The starting design, a 70-residue minibinder, lays its third and fourth helices across a mostly helical, largely hydrophobic surface of its target, the reverse transcriptase zinc-binding domain-containing protein from Mytilus coruscus. All structures and binding effects here are predicted by computation rather than measured in a laboratory.

Target: MSHNNSIREIAWRQHTAGRPNSFFKKINDILDMYQLPSFNEIMNQHYNKLDWKNIVRTAISSHWTVKLKADCEEKSTLKLLSKRNLNIGQTHNVWDTISSPVKDVRKAATKVRMLTGTYMLQTLKVKFIQAEIDPTCPICKLEAEDLQHLLTSCPAYRHIRKSHFQQIKEYVVSKIGNSVWTINFNNKMAITELLIDCQSLVERNILPNDKMILRTIEMKSRDYCHLIHMKRMNITNV

Starting binder: SSDERKAREFLGSPEFKRDFREFKRDGGDASSSVFERFIVKILLDFDGEELIEIFSLLEEEFSSYVSSSS

Computed backbone of the complex, before any changes:
């Protein structure tokens, strides 16, 4: 009780002192950005543990839905995004498959960056930095590091493709048949679309409009993209 | 208190130390996505009483780091 009063006094003094970089100011800025209660409100009110967890999860999901939608509207070159799946709280399977709060949010955020074209690859650095940056993949040095190279071609991730992409392929073939697979997935762009946003393939009648099939593909592709990301971070010492 | 003890156990955990090291490597920028993800992780894992203790202890650690790194 007296310790909590000391904490409240410190937070109040930092707020009233008008220090823009104070720790509690930064915490309150983040809370406000997510439309969560301020630190003062947290100190002064009881929140049931379960209610608090739901409040935080809802606020985070809502914030990122709005932000993703705005980012997609600003970036006219987002070719792999299905517009009908932008609402995180409604329809996009990458968010529907989250089972662990923190780990799944990180995996989903990585896949969302790949989906929206904001995952920092060498070809993206060339576009944004305009310095004389070599777009070539720094790991394999064989071709430009774009998303298609990352997910379908780079030899650094061969083991992950043999285990996890092969499982995705076998699943899809079991649902659409080998002939349909061969006709529609004979190029790396189509495979990239399958891995990033399989809903777009339903719209083109390549995949059946079946909720469980799409969820299964999304869950497997999220895990695949996560493993690729983790391997890339490990190789680049980040 | 039990909330204070739980907060000190968290700040001593290998998971916190790893995440705080990543935050320091990113330059300690409170406006960065690393700092935001760090705080969101804490918001998701702890209730309001625990957060009071954790953010108090983090404030002490953050102020010490910022002062020394000038």

Binder helix 3 runs along target Ile27, Ile30 and Tyr34, while helix 4 covers target Phe23, Phe39 and Trp52. Mutations always refer to the binder. Each variant is built from and compared with the incumbent, the best design so far.

What does p.Phe35Met + p.Ile39Ala do to the starting design?

Result: It is expected to reduce affinity greatly. In the incumbent, these helix 3 residues cover target Phe23, Ile27 and Ile30; the variant cannot be placed reliably. Losing a ring and shortening a branched chain probably leaves this hydrophobic patch underfilled.

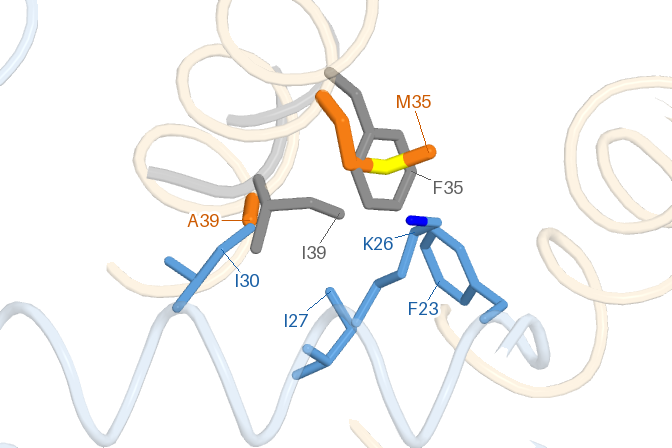
The mutations p.Phe35Met + p.Ile39Ala, with old side chains gray, new ones orange, and target Phe23, Lys26, Ile27 and Ile30 blue. Here and below, any dashes link polar atoms that lie close in one sampled model; the text goes by what most predictions agree on, which may be fewer bonds.

How does p.Glu36Tyr + p.Asp47Gln fare?

Result: The predicted effect is strongly negative, with no dependable binding geometry. The incumbent's Glu36 hydrogen-bonds to target Tyr34, and its loop residue Asp47 forms a salt bridge with target Lys49. Both carboxylates go at once, so neither can be singled out.

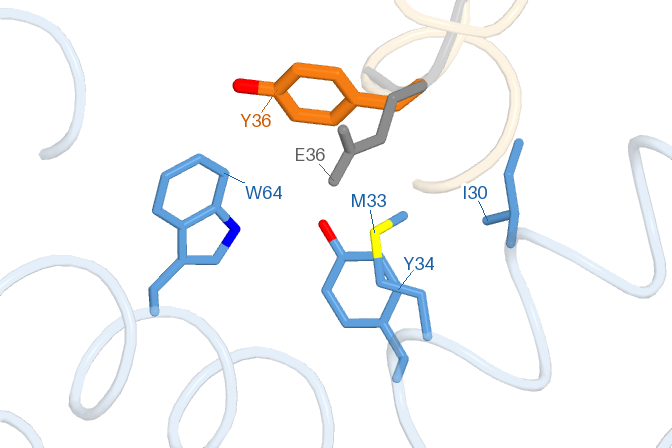
Binder p.Glu36Tyr, laid onto the incumbent's pose, near target Met33 and Tyr34.

What follows from p.Phe35Trp + p.Leu58Ile?

Result: Expected affinity falls sharply. Both original residues touch target Phe23, from different helices, whereas the variant's placement is uncertain. A larger ring or an earlier branch point may fit poorly around that phenylalanine.

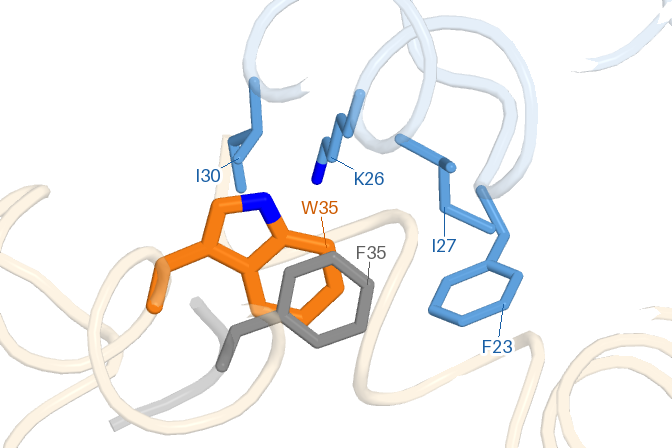
Binder p.Phe35Trp beside target Phe23, Lys26, Ile27 and Ile30.

How does p.Ile39Phe + p.Leu51Ile compare?

Result: This pair is expected to reduce affinity substantially. In the incumbent, Ile39 meets target Ile27 and Ile30, and Leu51 meets target Trp52. No trustworthy complex emerges despite both replacements being hydrophobic, suggesting that shape matters too.

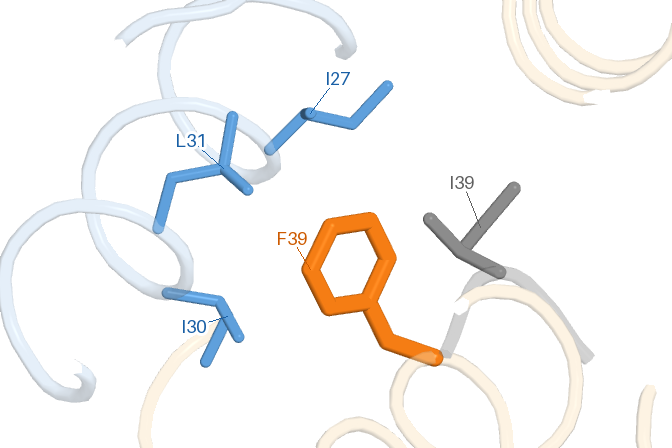
Binder p.Ile39Phe with target Ile27, Ile30 and Leu31.

What happens with p.Leu44Ile + p.Phe55Tyr?

Result: A large negative effect is predicted, and the new contacts are unresolved. Binder Leu44 normally nestles among target Val56, Ile60 and Val102, and binder Phe55 among target Phe23, Ile27 and Phe39. Altered branching or a buried hydroxyl could disturb these nonpolar sites.

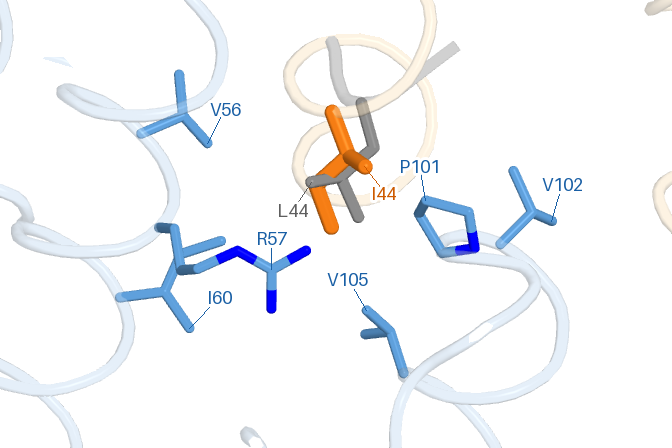
Binder p.Leu44Ile near target Val56, Ile60 and Val102.

What is the effect of p.Ile39Thr + p.Val40Leu?

Result: It is expected to reduce affinity. Binder Thr39 keeps target Ile30 but loses Ile27, while binder Leu40 reaches the same target residues as valine, Tyr34 and Ile60. The smaller, more polar threonine is a plausible cause.

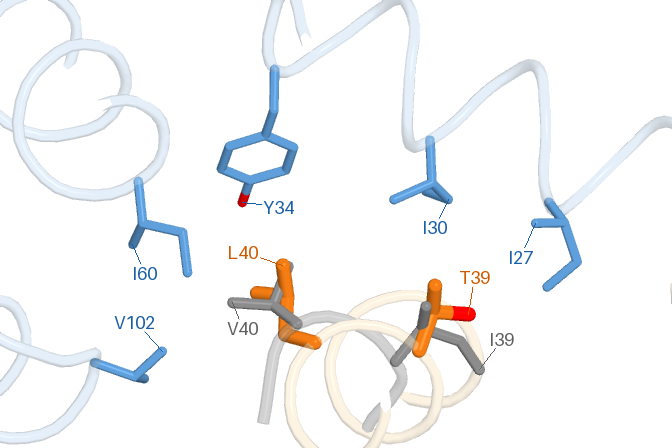
Binder p.Ile39Thr + p.Val40Leu facing target Ile27, Ile30, Tyr34 and Ile60.

How does the design respond to p.Asp47Thr + p.Leu51Glu?

Result: The predicted effect is negative. Binder Thr47 still touches target Lys49 but forfeits the salt bridge. Binder Glu51 stays against target Trp52 and adds a hydrogen bond to it, while the backbone of binder Phe46 loses one. The exchange apparently cannot repay the lost charge pair or leucine's hydrophobicity.

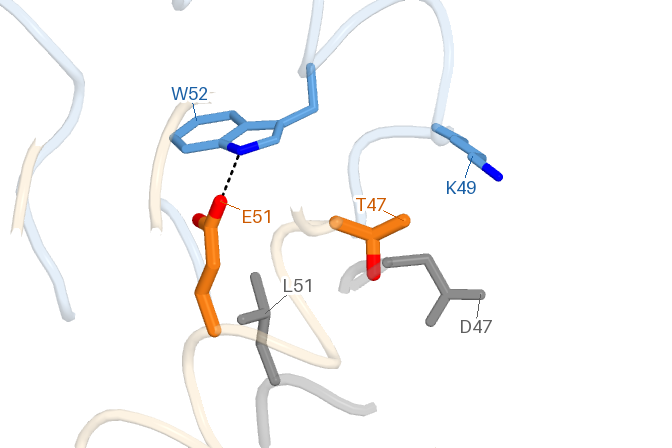
Binder p.Asp47Thr + p.Leu51Glu beside target Lys49 and Trp52.

What does p.Val40Thr + p.Ser56Phe do?

Result: It is expected to enhance affinity and becomes the incumbent. In a shifted pose, binder position 56 trades target Ile7 for Phe24, Phe39 and Met43, a cluster that plausibly suits an aromatic ring. Binder Thr40 retains valine's contacts and hydrogen-bonds to target Tyr34, which binder Glu36 releases. Either mutation may contribute.

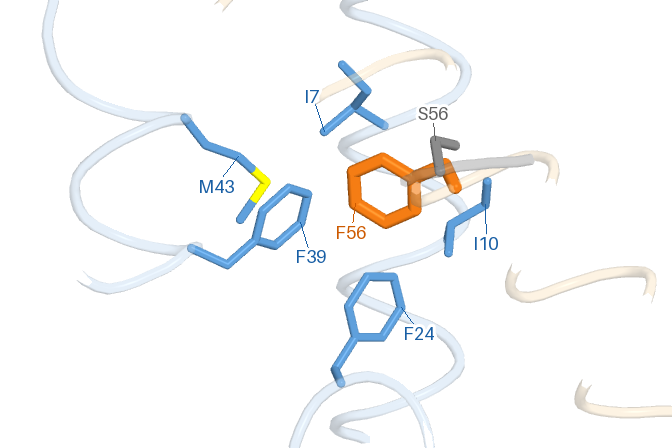
Binder p.Ser56Phe near target Phe24, Phe39 and Met43, with the old binder laid onto the new pose.

How does p.Glu36Lys + p.Ile39Val fare?

Result: Reduced affinity is expected. Binder position 36 still touches target Met33, and position 39 still touches target Ile27 and Ile30. The contacts do not explain the decline.

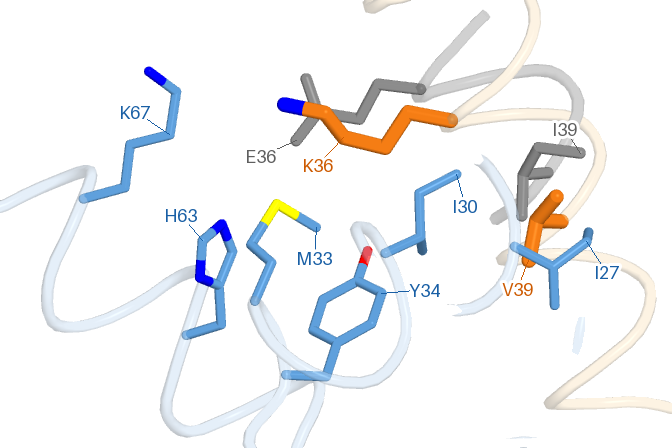
Binder p.Glu36Lys + p.Ile39Val with target Ile27, Ile30 and Met33.

What comes of p.Phe35Leu + p.Phe56Ala + p.Glu59Pro + p.Phe62Leu?

Result: The predicted effect is severely negative, leaving no reliable pose. The binder loses aromatic rings around target Phe23 and Phe24, along with the glutamate that hydrogen-bonds to target Asn21. Proline may also distort helix 4.

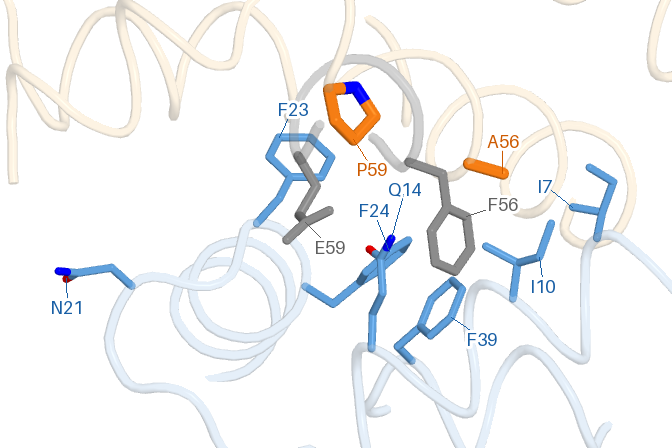
Binder p.Phe56Ala + p.Glu59Pro near target Asn21, Phe23, Phe24 and Phe39.

Where does p.Phe35Tyr + p.Glu59Leu lead?

Result: It is expected to reduce affinity markedly. The pose shifts, although binder Tyr35 keeps target Phe23, Lys26 and Ile30. Binder Leu59 retains target Phe24 and gains Ala11, but loses Phe23 and the Asn21 hydrogen bond. Those losses, or tyrosine's added hydroxyl, may be responsible.

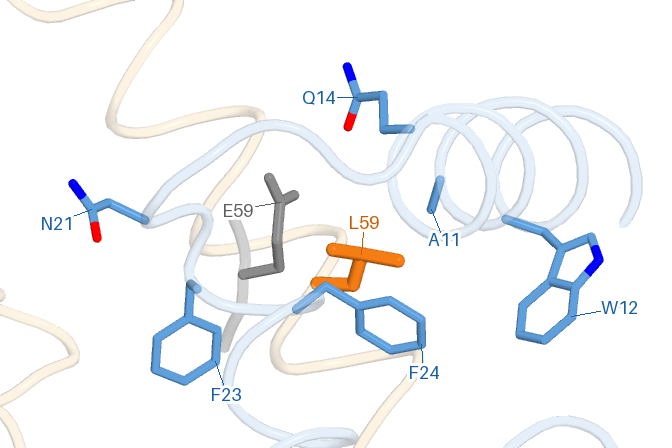
Binder p.Glu59Leu among target Ala11, Asn21, Phe23 and Phe24.

What happens with p.Arg25Lys + p.Gly27Met + p.Ile39Trp + p.Ile52Leu?

Result: Predicted affinity drops steeply, and the binder's position becomes uncertain. In the incumbent, positions 25 and 27 make no lasting contact, while Ile52 touches target Ile42 and Met43. Tryptophan may crowd target Ile27 and Ile30, though its effect is not isolated.

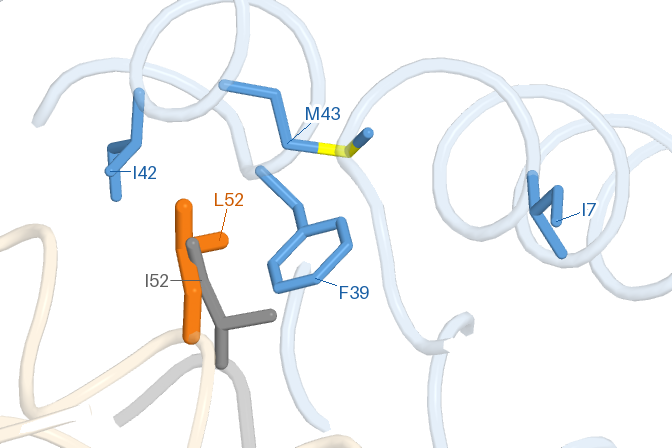
Binder p.Ile52Leu beside target Phe39, Ile42 and Met43.

How does p.Arg37Glu + p.Gly48Ala compare?

Result: The predicted effect is positive, and both mutations are carried forward. Where arginine has no steady partner, binder Glu37 forms a salt bridge with target Arg113. Binder Ala48 rests against target Tyr47 and Trp52, whereas glycine only grazes Ile42 and Trp52; alanine may also steady helix 4. The pose shifts, and binder Asp19 pairs with target Arg106.

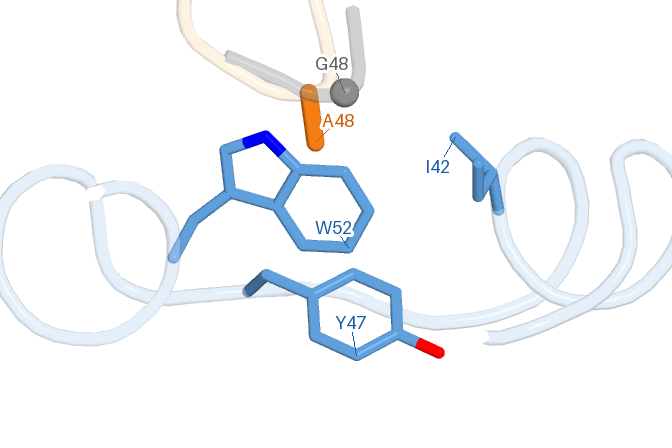
Binder p.Gly48Ala near target Ile42, Tyr47 and Trp52, with the old binder laid onto the new pose.

What follows from p.Glu49Ser + p.Leu51Tyr?

Result: This variant is expected to reduce affinity. Binder position 49 loses a faint contact with target His46. Binder Tyr51 adds target Ile42 and a hydrogen bond to Trp52, but contacts with target Tyr47 and Arg8 disappear elsewhere. The larger ring may push neighbouring residues out of place.

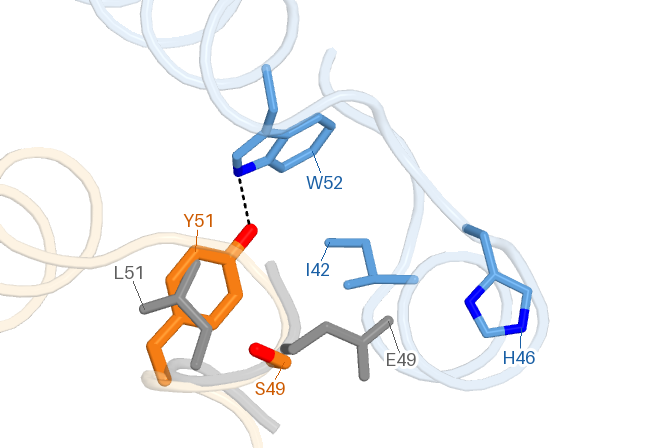
Binder p.Glu49Ser + p.Leu51Tyr with target Ile42, His46 and Trp52.

What is the effect of p.Arg21Tyr + p.Glu22Phe?

Result: The predicted effect is about neutral, so the incumbent stays. Neither new helix 2 ring engages the target steadily. Salt bridges from binder Glu22 and Asp19 to target Arg106 vanish, which suggests they contribute little.

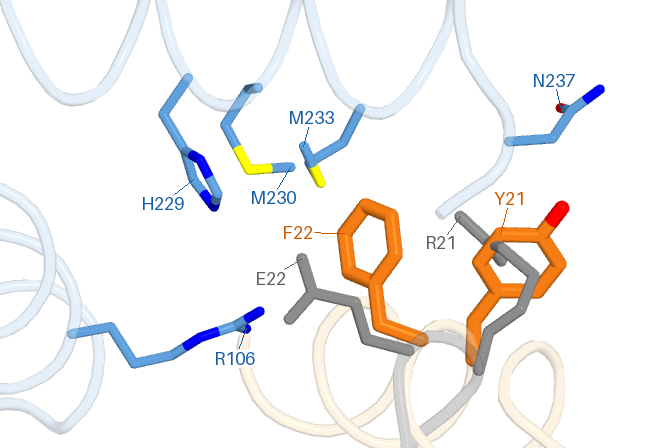
Binder p.Arg21Tyr + p.Glu22Phe with target Arg106, Met230 and Met233.

What does p.Ala30Ile + p.Ser31Asn + p.Ser33Glu + p.Ile52Val do?

Result: Enhanced affinity is expected, making this the incumbent. In the binder's loop, previously unengaged positions now reach the target: Ile30 lies against target Ser22 and Lys26, and binder Asn31 brushes that lysine. Binder Val52 keeps target Phe39, Ile42 and Met43, and the shifted pose brings binder Phe56 to target Trp12. Binder Glu33 only skims target Arg106, and positions 33 and 37 lose their bonds to target Arg113. Added packing may outweigh these losses.

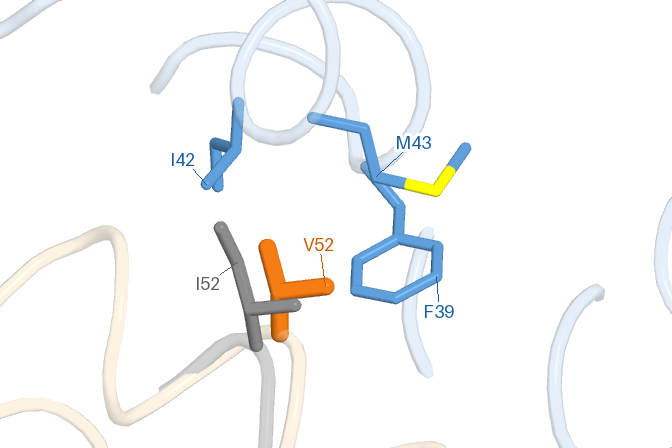
Binder p.Ile52Val beside target Phe39, Ile42 and Met43.

How does p.Glu53Tyr + p.Phe55Leu fare?

Result: Predicted affinity is essentially unchanged, and the mutations are not kept. Binder Tyr53 swaps a salt bridge with target Arg8 for a glancing contact with target Ile7. Binder Leu55 preserves the contacts with target Ile27 and Phe39, so a ring may be unnecessary there, although binder Val52 loses touch with that phenylalanine.

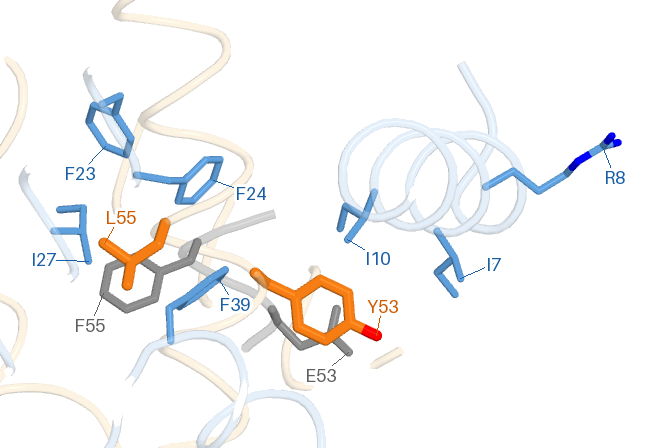
Binder p.Glu53Tyr + p.Phe55Leu near target Ile7, Arg8, Ile27 and Phe39.

The best design overall carries p.Ala30Ile + p.Ser31Asn + p.Ser33Glu + p.Arg37Glu + p.Val40Thr + p.Gly48Ala + p.Ile52Val + p.Ser56Phe. Its interface is modelled with confidence, and its expected affinity is far above that of the start.

Final binder: SSDERKAREFLGSPEFKRDFREFKRDGGDINSEVFEEFITKILLDFDAEELVEIFFLLEEEFSSYVSSSS

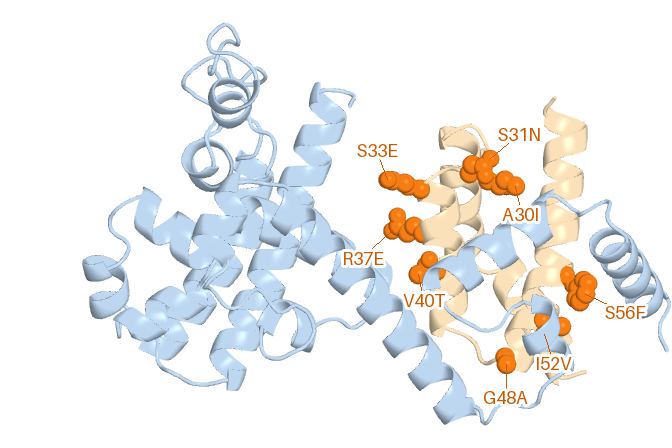
The whole final complex, with the target pale blue, the binder pale orange and side chains that differ from the start as orange spheres.

For this target, the predictions favor a closely fitted hydrophobic face, though every variant combines mutations and single-position preferences remain inferences. Binder Phe35 and Ile39 cover target Phe23, Ile27 and Ile30, binder Leu51 covers target Trp52, and every variant replacing any of them has lower predicted affinity. The favored binder also has an aromatic ring at 56, alanine at 48, aliphatic side chains at 30, 44 and 52, and phenylalanine or leucine at 55.

Around that face, the predictions favor matched polar partners: binder Thr40 with target Tyr34, binder Asp47 with target Lys49, binder Glu59 with target Asn21, and an acid at 37 near the target's arginines, paired with Arg106 in the final design. They argue against resizing binder positions 35 and 39, putting polar or bulky groups at 51, removing the acids at 47 and 59, and stripping the rings that surround target Phe23 and Phe24.